# A helical minibinder against a DUF1878 family protein

Our target was a DUF1878 family protein from Gammaproteobacteria: MNIDEISRDLEKLKYQIRILGESINYQTHPVEALIFSMNWGESDLDRAHDIFEKYDKKLEASESVNWHEFEHELRDEFSIGYQTVKQIILAFYNNHQWTNVCYGYAKSFEPTTPVEFHKITRDNIK

We started from this 91-residue minibinder: MEELYQILAAGRKKLVVDHKRLAELDVLIAQTAAELKKAKEDGDEEKEEKVDDILWAYEDEKAAVLNSIFKTKYIMRITREKIAAIKAAMS

Structure prediction before any mutation:
Amino acid sequence: MNIDEISRDLEKLKYQIRILGESINYQTHPVEALIFSMNWGESDLDRAHDIFEKYDKKLEASESVNWHEFEHELRDEFSIGYQTVKQIILAFYNNHQWTNVCYGYAKSFEPTTPVEFHKITRDNIK
Amino acid sequence: MEELYQILAAGRKKLVVDHKRLAELDVLIAQTAAELKKAKEDGDEEKEEKVDDILWAYEDEKAAVLNSIFKTKYIMRITREKIAAIKAAMS
């Protein structure tokens, strides 16, 4: 099997995986859907978890958090924009992962909280 | 190295506690949801508000327990990877 045959097989598998990923219900499997939409591998997800863990530790220690720095750390790490950062927050929150960090970031927008974050801030839920 | 094994042992104990609480919360949520439904059917607005508050509290606790389970498993995985790396370096 030559390199050209291997490359065609890889592209075929990539297509099949992309089709399966696009069929995932974002509401029931939000992190899986995020992984596919971001084209993330396991190491990418681990890097995201490392960033969220760092900020979760600050919250556990009652340290003040610079949420602008948090956002830009994610933007720089993955070469993404603000809208994609919001997608990551929503995916983790809806999957019950790093929920205190998700809450802190969403809360930092008050009083002009984005509509998609209203469920997270809980002030609008109850 | 002993510190890493202690982290794993603490993680295992925390998972037992968290999974037990999760099972308890599932029962409490089901019971409270049934009470809420009955209060709505009875038109008992005061009870409906009280039971709804209790249900919200249980659901909030369940979300926190699920987050705790995730974090514990994540930390245990990282800890196991550290142990494996140390063992590989010693061989």
């Amino acid at each position: 099997m030559n390199i050209d045959e291997i490359s065609r097989d890889l592209e075929k598998l990539k297509y099949q995986i992309r089709i399966l990923g696009e069929s995932i219900n974002y509401q029931t499997h939000p992190v899986e859907a995020l992984i596919f939409s971001m084209n993330w591998g396991e190491s990418d997800l681990d890097r995201a978890h490392d960033i969220f863990e760092k900020y979760d530790k600050k919250l556990e220690a009652s340290e003040s958090v610079n949420w602008h720095e948090f956002e830009h750390e994610l933007r720089d790490e993955f070469s993404i924009g603000y809208q994609t950062v919001k997608q990551i927050i929503l995916a983790f929150y809806n999957n019950h992962q790093w929920t205190n960090v998700c809450y802190g970031y969403a809360k930092s927008f008050e009083p002009t909280t984005p509509v998609e974050f209203h469920k997270i801030t809980r002030d609008n839920i109850k | 190295m002993e510190e890493l094994y202690q982290i794993l042992a603490a993680g295992r104990k925390k998972l037992v506690v968290d999974h037990k609480r999760l099972a308890e919360l599932d029962v409490l949520i089901a019971q409270t949801a049934a009470e809420l439904k009955k209060a709505k059917e009875d038109g008992d607005e005061e009870k409906e508000e009280k039971v709804d508050d209790i249900l919200w509290a249980y659901e909030d606790e369940k979300a926190a327990v699920l987050n705790s389970i995730f974090k514990t498993k994540y930390i245990m995985r990282i800890t196991r990877e550290k142990i494996a790396a140390i063992k590989a370096a010693m061989s």

The binder's second helix lay across an acidic helical surface of the target and the neighbouring stretch from His96 to Thr99. Earlier turns of that binder helix met the target's C-terminal end. All the structures and outcomes here were computed, and none was checked by experiment. Each design was made from the best one so far, which I'll call the parent sequence.

## The acidic helix and its surroundings

We begin with a replacement in the binder's second helix, lysine 71 to glutamate. The predicted outcome for binding was a steep decline. Lys71 had formed salt bridges with the target's Asp56 and Glu60 and rested against its Trp98. With glutamate there, the binder could not be placed reliably on the target. The likely reason was that a negative charge now faced carboxylates, turning attraction into repulsion. The parent sequence stayed.

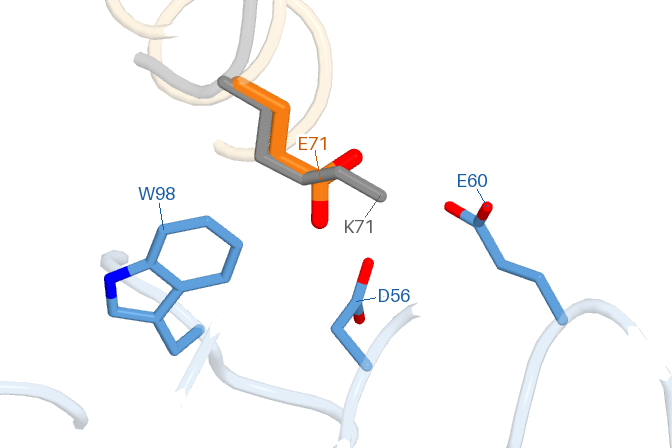
Lysine 71 to glutamate, overlaid on the earlier design's pose, with the old side chain gray, the new one orange and target Asp56, Glu60 and Trp98 blue. Only one of the repeated predictions is pictured each time, with dashes for its possible hydrogen bonds; only those that persist from model to model count as bonds in the text.

Next came isoleucine 75 to arginine, a design expected to bind much more tightly than its parent. Isoleucine had only grazed the target's Glu53, whereas arginine formed salt bridges with Glu53, Asp56 and Glu60. Its long side chain and broad, positively charged tip seemed well suited to spanning that acidic cluster. This became the parent sequence.

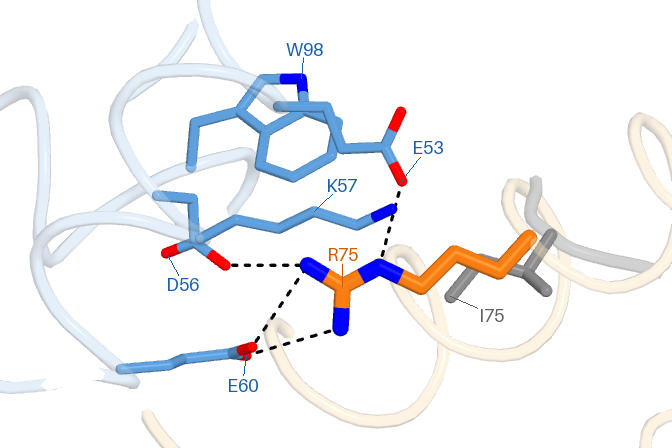
Isoleucine 75 to arginine, with target Glu53, Asp56, Lys57, Glu60 and Trp98.

Now take a pair, tryptophan 56 to valine and tyrosine 74 to leucine. The modelled interaction suffered. Valine lost tryptophan's contacts with the target's Arg122 and Ile125. Leucine still touched target His49 and Trp98, but gave up tyrosine's contact with Glu53 and its hydrogen bond to Asp50. The binder's Asn67 and Arg75 also lost contacts. Either smaller side chain could have been responsible, and neither was kept.

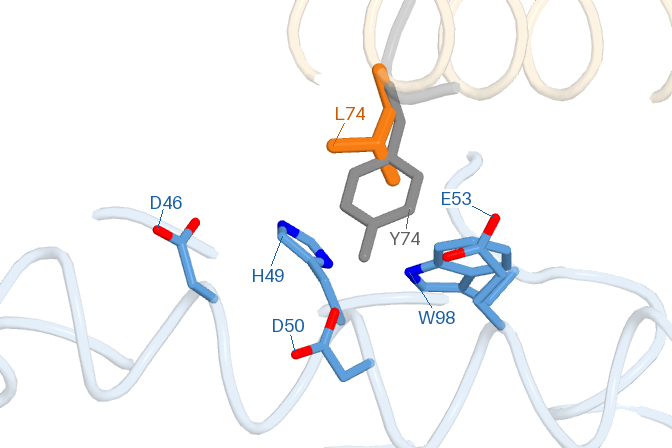
Tyrosine 74 to leucine, with target His49, Asp50, Glu53 and Trp98.

With arginine 75 to lysine, the target was predicted to find the binder a looser partner. The charge was the same, yet lysine held none of arginine's salt bridges to target Glu53, Asp56 and Glu60. I take this to mean that the position needed arginine's reach and its wider spread of hydrogen-bond donors. Arg75 stayed.

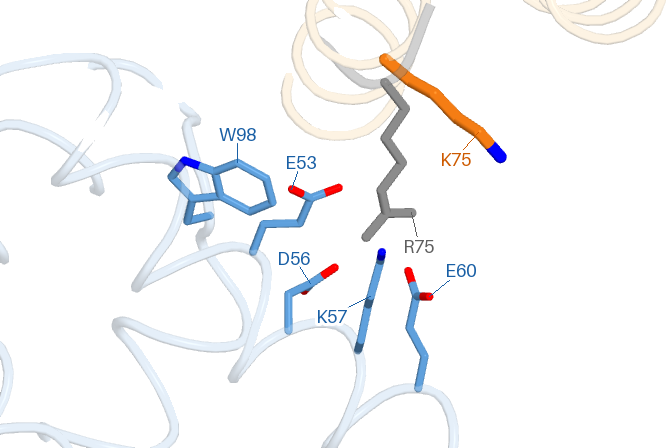
Arginine 75 to lysine, with target Glu53, Asp56 and Glu60.

Another design combined tryptophan 56 to methionine with arginine 75 to lysine, and the computed result was a decline in binding. Methionine merely brushed target Arg122, where tryptophan had lain against both Arg122 and Ile125. Lysine again found no lasting partner. Since lysine alone had already done harm, we couldn't assign a cost to methionine. Both were dropped.

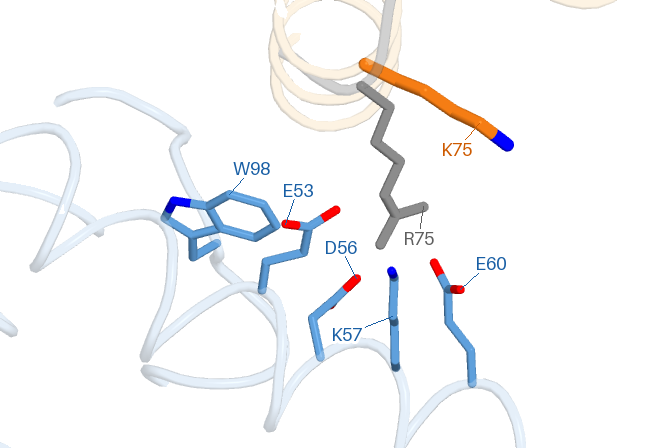
Arginine 75 to lysine in the paired design, with target Glu53, Asp56 and Glu60.

One turn along the helix, isoleucine 78 to lysine was expected to tighten binding. Isoleucine had made no consistent contact with the target, while lysine reached its Asp46 and Asp50 and formed salt bridges. A flexible, positive side chain apparently let an idle position use more of the acidic surface. Lys78 joined Arg75 in the parent sequence.

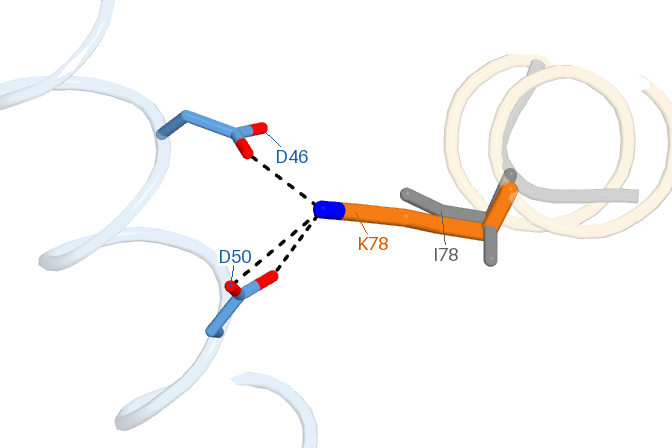
Isoleucine 78 to lysine, with target Asp46 and Asp50.

## Around the target's His49 and Trp98

When tyrosine 74 to arginine was paired with arginine 75 to lysine, the predicted interaction suffered. Arg74 stayed against target His49 and Trp98 and made salt bridges with Asp46, Asp50 and Glu53. But the bridges from binder position 75 disappeared, and the binder's Asn67 lost its hold on target Thr99 while gaining a backbone hydrogen bond to His96. The new contacts evidently did not make up for the losses, though arginine's own effect wasn't isolated. The parent sequence stood.

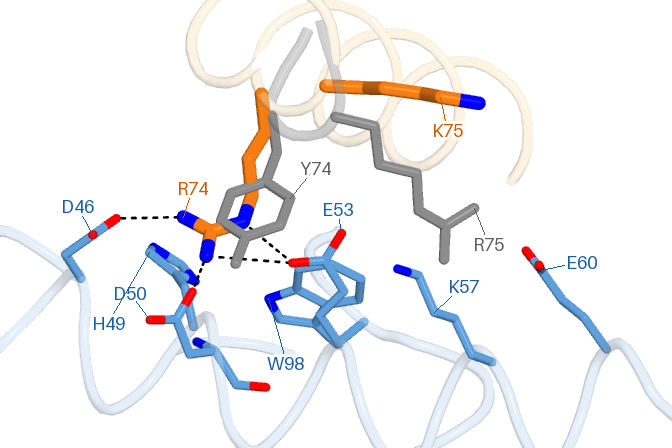
Tyrosine 74 to arginine and arginine 75 to lysine, with target Asp46, His49, Asp50, Glu53, Glu60 and Trp98.

Changing phenylalanine 70 to serine gave the target a looser partner in the prediction. The phenyl ring had nestled against target His49, Gln97 and Trp98, whereas serine offered just a hydrogen bond to Gln97. Some polar contacts appeared elsewhere, but they probably could not repay the loss of a large buried surface. Phe70 was retained.

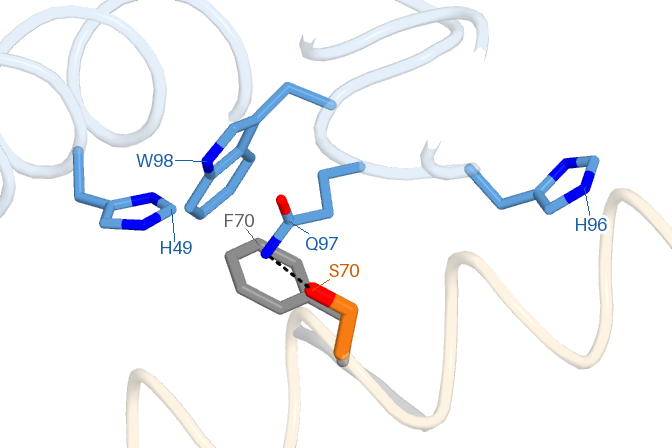
Phenylalanine 70 to serine, with target His49, His96, Gln97 and Trp98.

Then we had tyrosine 74 to lysine, on its own. The outcome was a large fall in predicted binding. Lysine still touched target His49 and Trp98, and it formed salt bridges with Asp50 and Glu53. However, binder Arg75 lost its bridge to that same Glu53, and binder Asn67 lost contacts with target Thr99. Asn67 had done likewise in the designs with leucine or arginine at 74, suggesting that tyrosine's rigid ring helped seat the helix. Tyr74 stayed.

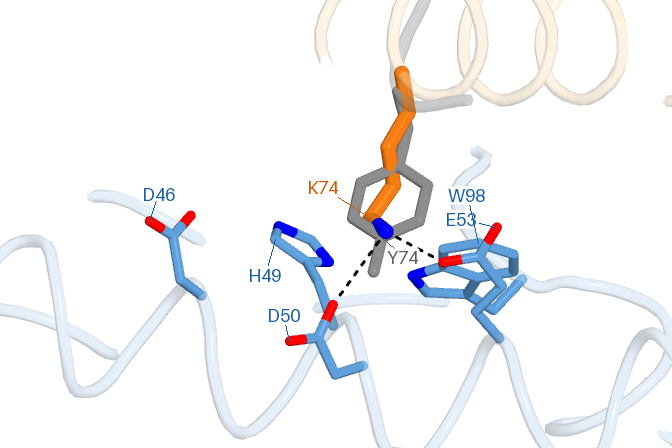
Tyrosine 74 to lysine, with target His49, Asp50, Glu53 and Trp98.

## The target's His96 to Thr99 stretch

A design carrying tryptophan 56 to glutamate and asparagine 67 to valine was expected to bind more weakly than the parent sequence. Glutamate lost tryptophan's contact with target Arg122. Asparagine had hydrogen-bonded to the backbone of target Trp98 and Thr99, and to the Thr99 side chain. Valine touched target His96 and Thr99, but its side chain had no way to make those bonds. The two effects couldn't be separated, and the pair was set aside.

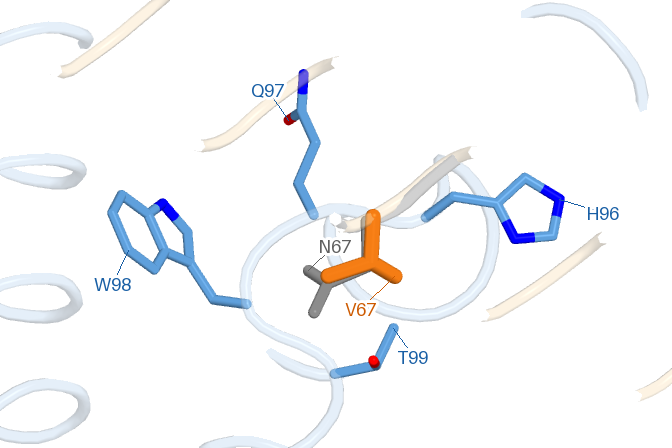
Asparagine 67 to valine, with target His96, Gln97, Trp98 and Thr99.

With asparagine 67 to methionine alone, the modelled interaction weakened. Methionine remained against target Thr99, but asparagine's hydrogen bonds were gone. This replacement pointed more directly to the value of the small amide, since backbone groups covered by an interface generally still need polar partners. The parent sequence was unchanged.

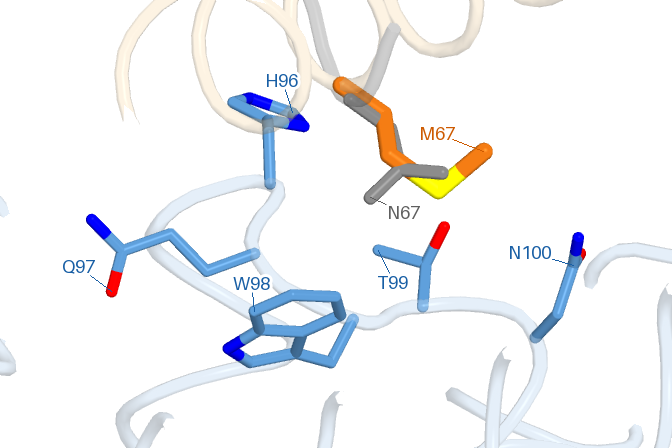
Asparagine 67 to methionine, with target His96 through Asn100.

Asparagine 67 to tyrosine made the binder a far looser predicted partner. Tyrosine found a hydrogen bond to target Asp56 and leaned on Gln97, Trp98 and Asn100. Like valine and methionine, though, it lost the bonds to the target's backbone, and its bulk may have been an added burden. So touching more residues did not amount to a better fit, and Asn67 remained.

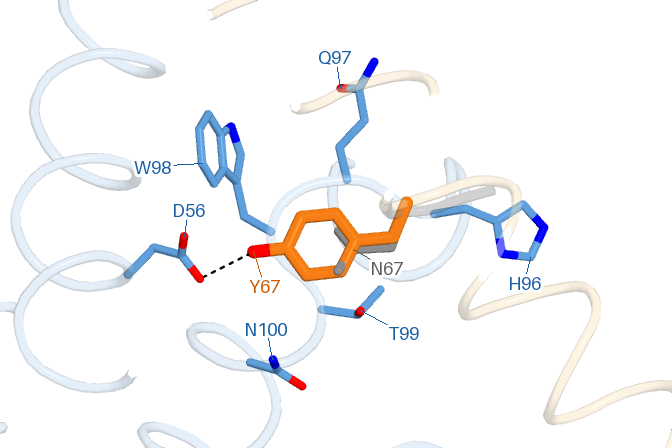
Asparagine 67 to tyrosine, with target Asp56 and His96 through Asn100.

The next replacement was phenylalanine 70 to isoleucine, and computed binding declined sharply. Isoleucine kept contact with target Gln97 but lost His49 and Trp98, and binder Asn67 lost a hydrogen bond to target Thr99. Together with serine, this suggested a need for a broad aromatic face, beyond simple hydrophobicity. The contacts did not clearly explain why isoleucine cost so much. Phe70 stayed.

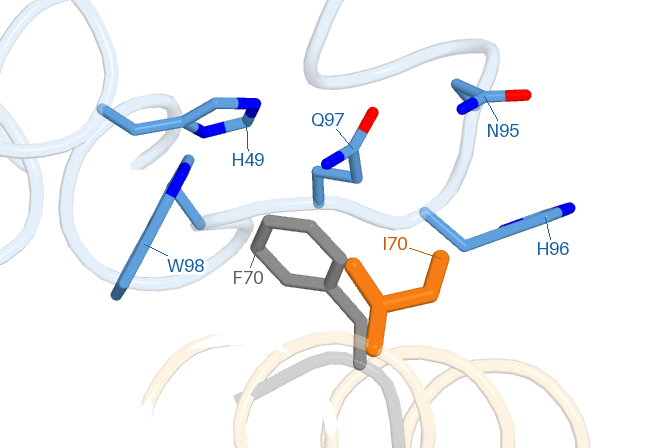
Phenylalanine 70 to isoleucine, with target His49 and Asn95 through Trp98.

## The target's C-terminal end and the acidic flanks

Isoleucine 7 to lysine, together with aspartate 60 to arginine, gave a design expected to bind more tightly. Position 7, in the binder's first helix, had no persistent target contact before or after. At position 60, aspartate's salt bridge with target Arg122 gave way to arginine lying against target Asp123 and pairing with its charge. Binder Trp56 also gained contact with target Lys126. Arg60 was the more obvious explanation, but no design isolated it. Both replacements entered the parent sequence.

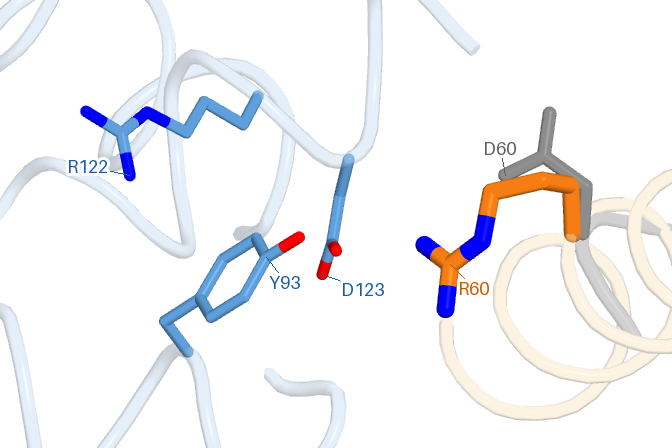
Aspartate 60 to arginine, with target Tyr93, Arg122 and Asp123.

With arginine 60 to tyrosine and lysine 78 to histidine, the predicted interaction suffered. Tyrosine exchanged the salt bridge to target Asp123 for contact and a hydrogen bond with Asn124. Histidine made only a hydrogen bond to target Asp50, where lysine had bridged Asp46 and Asp50. Binder Trp56 also slipped off target Ile125. Losing positive charge was a plausible cause at either position, and neither replacement was carried forward.

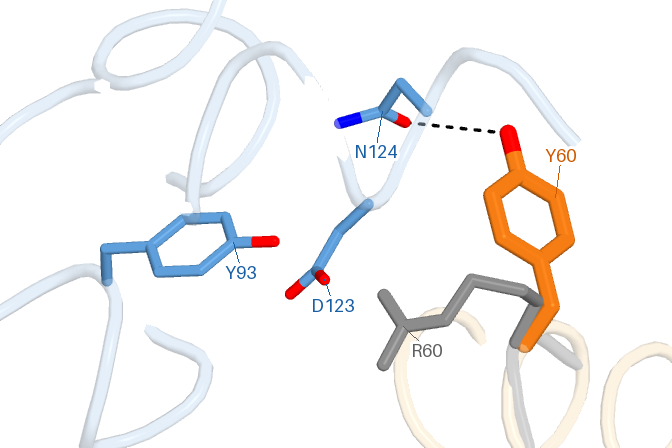
Arginine 60 to tyrosine, with target Tyr93, Asp123 and Asn124.

Given lysine 71 to arginine and arginine 77 to methionine, the target was predicted to find the binder a looser partner. Arg71 kept the salt bridge to target Asp56 and the contact with Trp98, but missed Glu60. Methionine only skimmed target Asp46, with which Arg77 had formed a salt bridge. Either loss could have mattered, and the parent sequence stood.

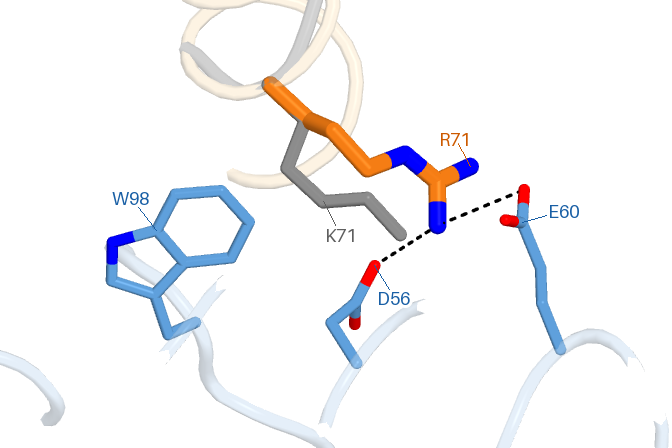
Lysine 71 to arginine, with target Asp56, Glu60 and Trp98.

## The interface as a whole

The best design carried isoleucine 7 to lysine, aspartate 60 to arginine, isoleucine 75 to arginine and isoleucine 78 to lysine. Its interface was modelled with confidence, and its predicted binding was far better than that of the starting design.

Here is its sequence: MEELYQKLAAGRKKLVVDHKRLAELDVLIAQTAAELKKAKEDGDEEKEEKVDDILWAYEREKAAVLNSIFKTKYRMRKTREKIAAIKAAMS

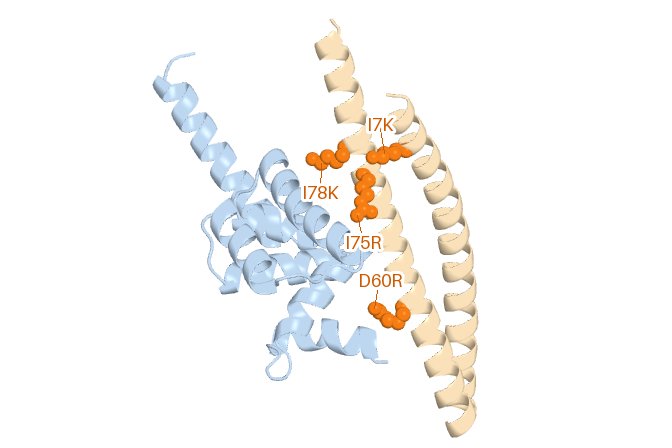
The whole final complex, with the target pale blue, the binder pale orange and the side chains that differ from the start as orange spheres.

So what did this target want from a binder? At the centre, the predictions favored a small amide, Asn67, to hydrogen-bond with the target's backbone at Trp98 and Thr99. Beside it they favored aromatic rings, Phe70 and Tyr74, against the target's His49 and Trp98.

Along the target's acidic helix, they favored positive side chains: lysine at binder position 71 for Asp56 and Glu60, arginine at 75 for those residues and Glu53, and lysine at 78 for Asp46 and Asp50. The support was less direct for binder Arg77 facing target Asp46, and for binder Trp56 and Arg60 at the target's C-terminal end, because those positions changed only in pairs.

The things to avoid, on these predictions, were a negative charge at binder position 71, lysine in place of arginine at 75, a hydrophobic or bulky residue at 67, and loss of the ring at 70 or 74, even in exchange for new polar contacts.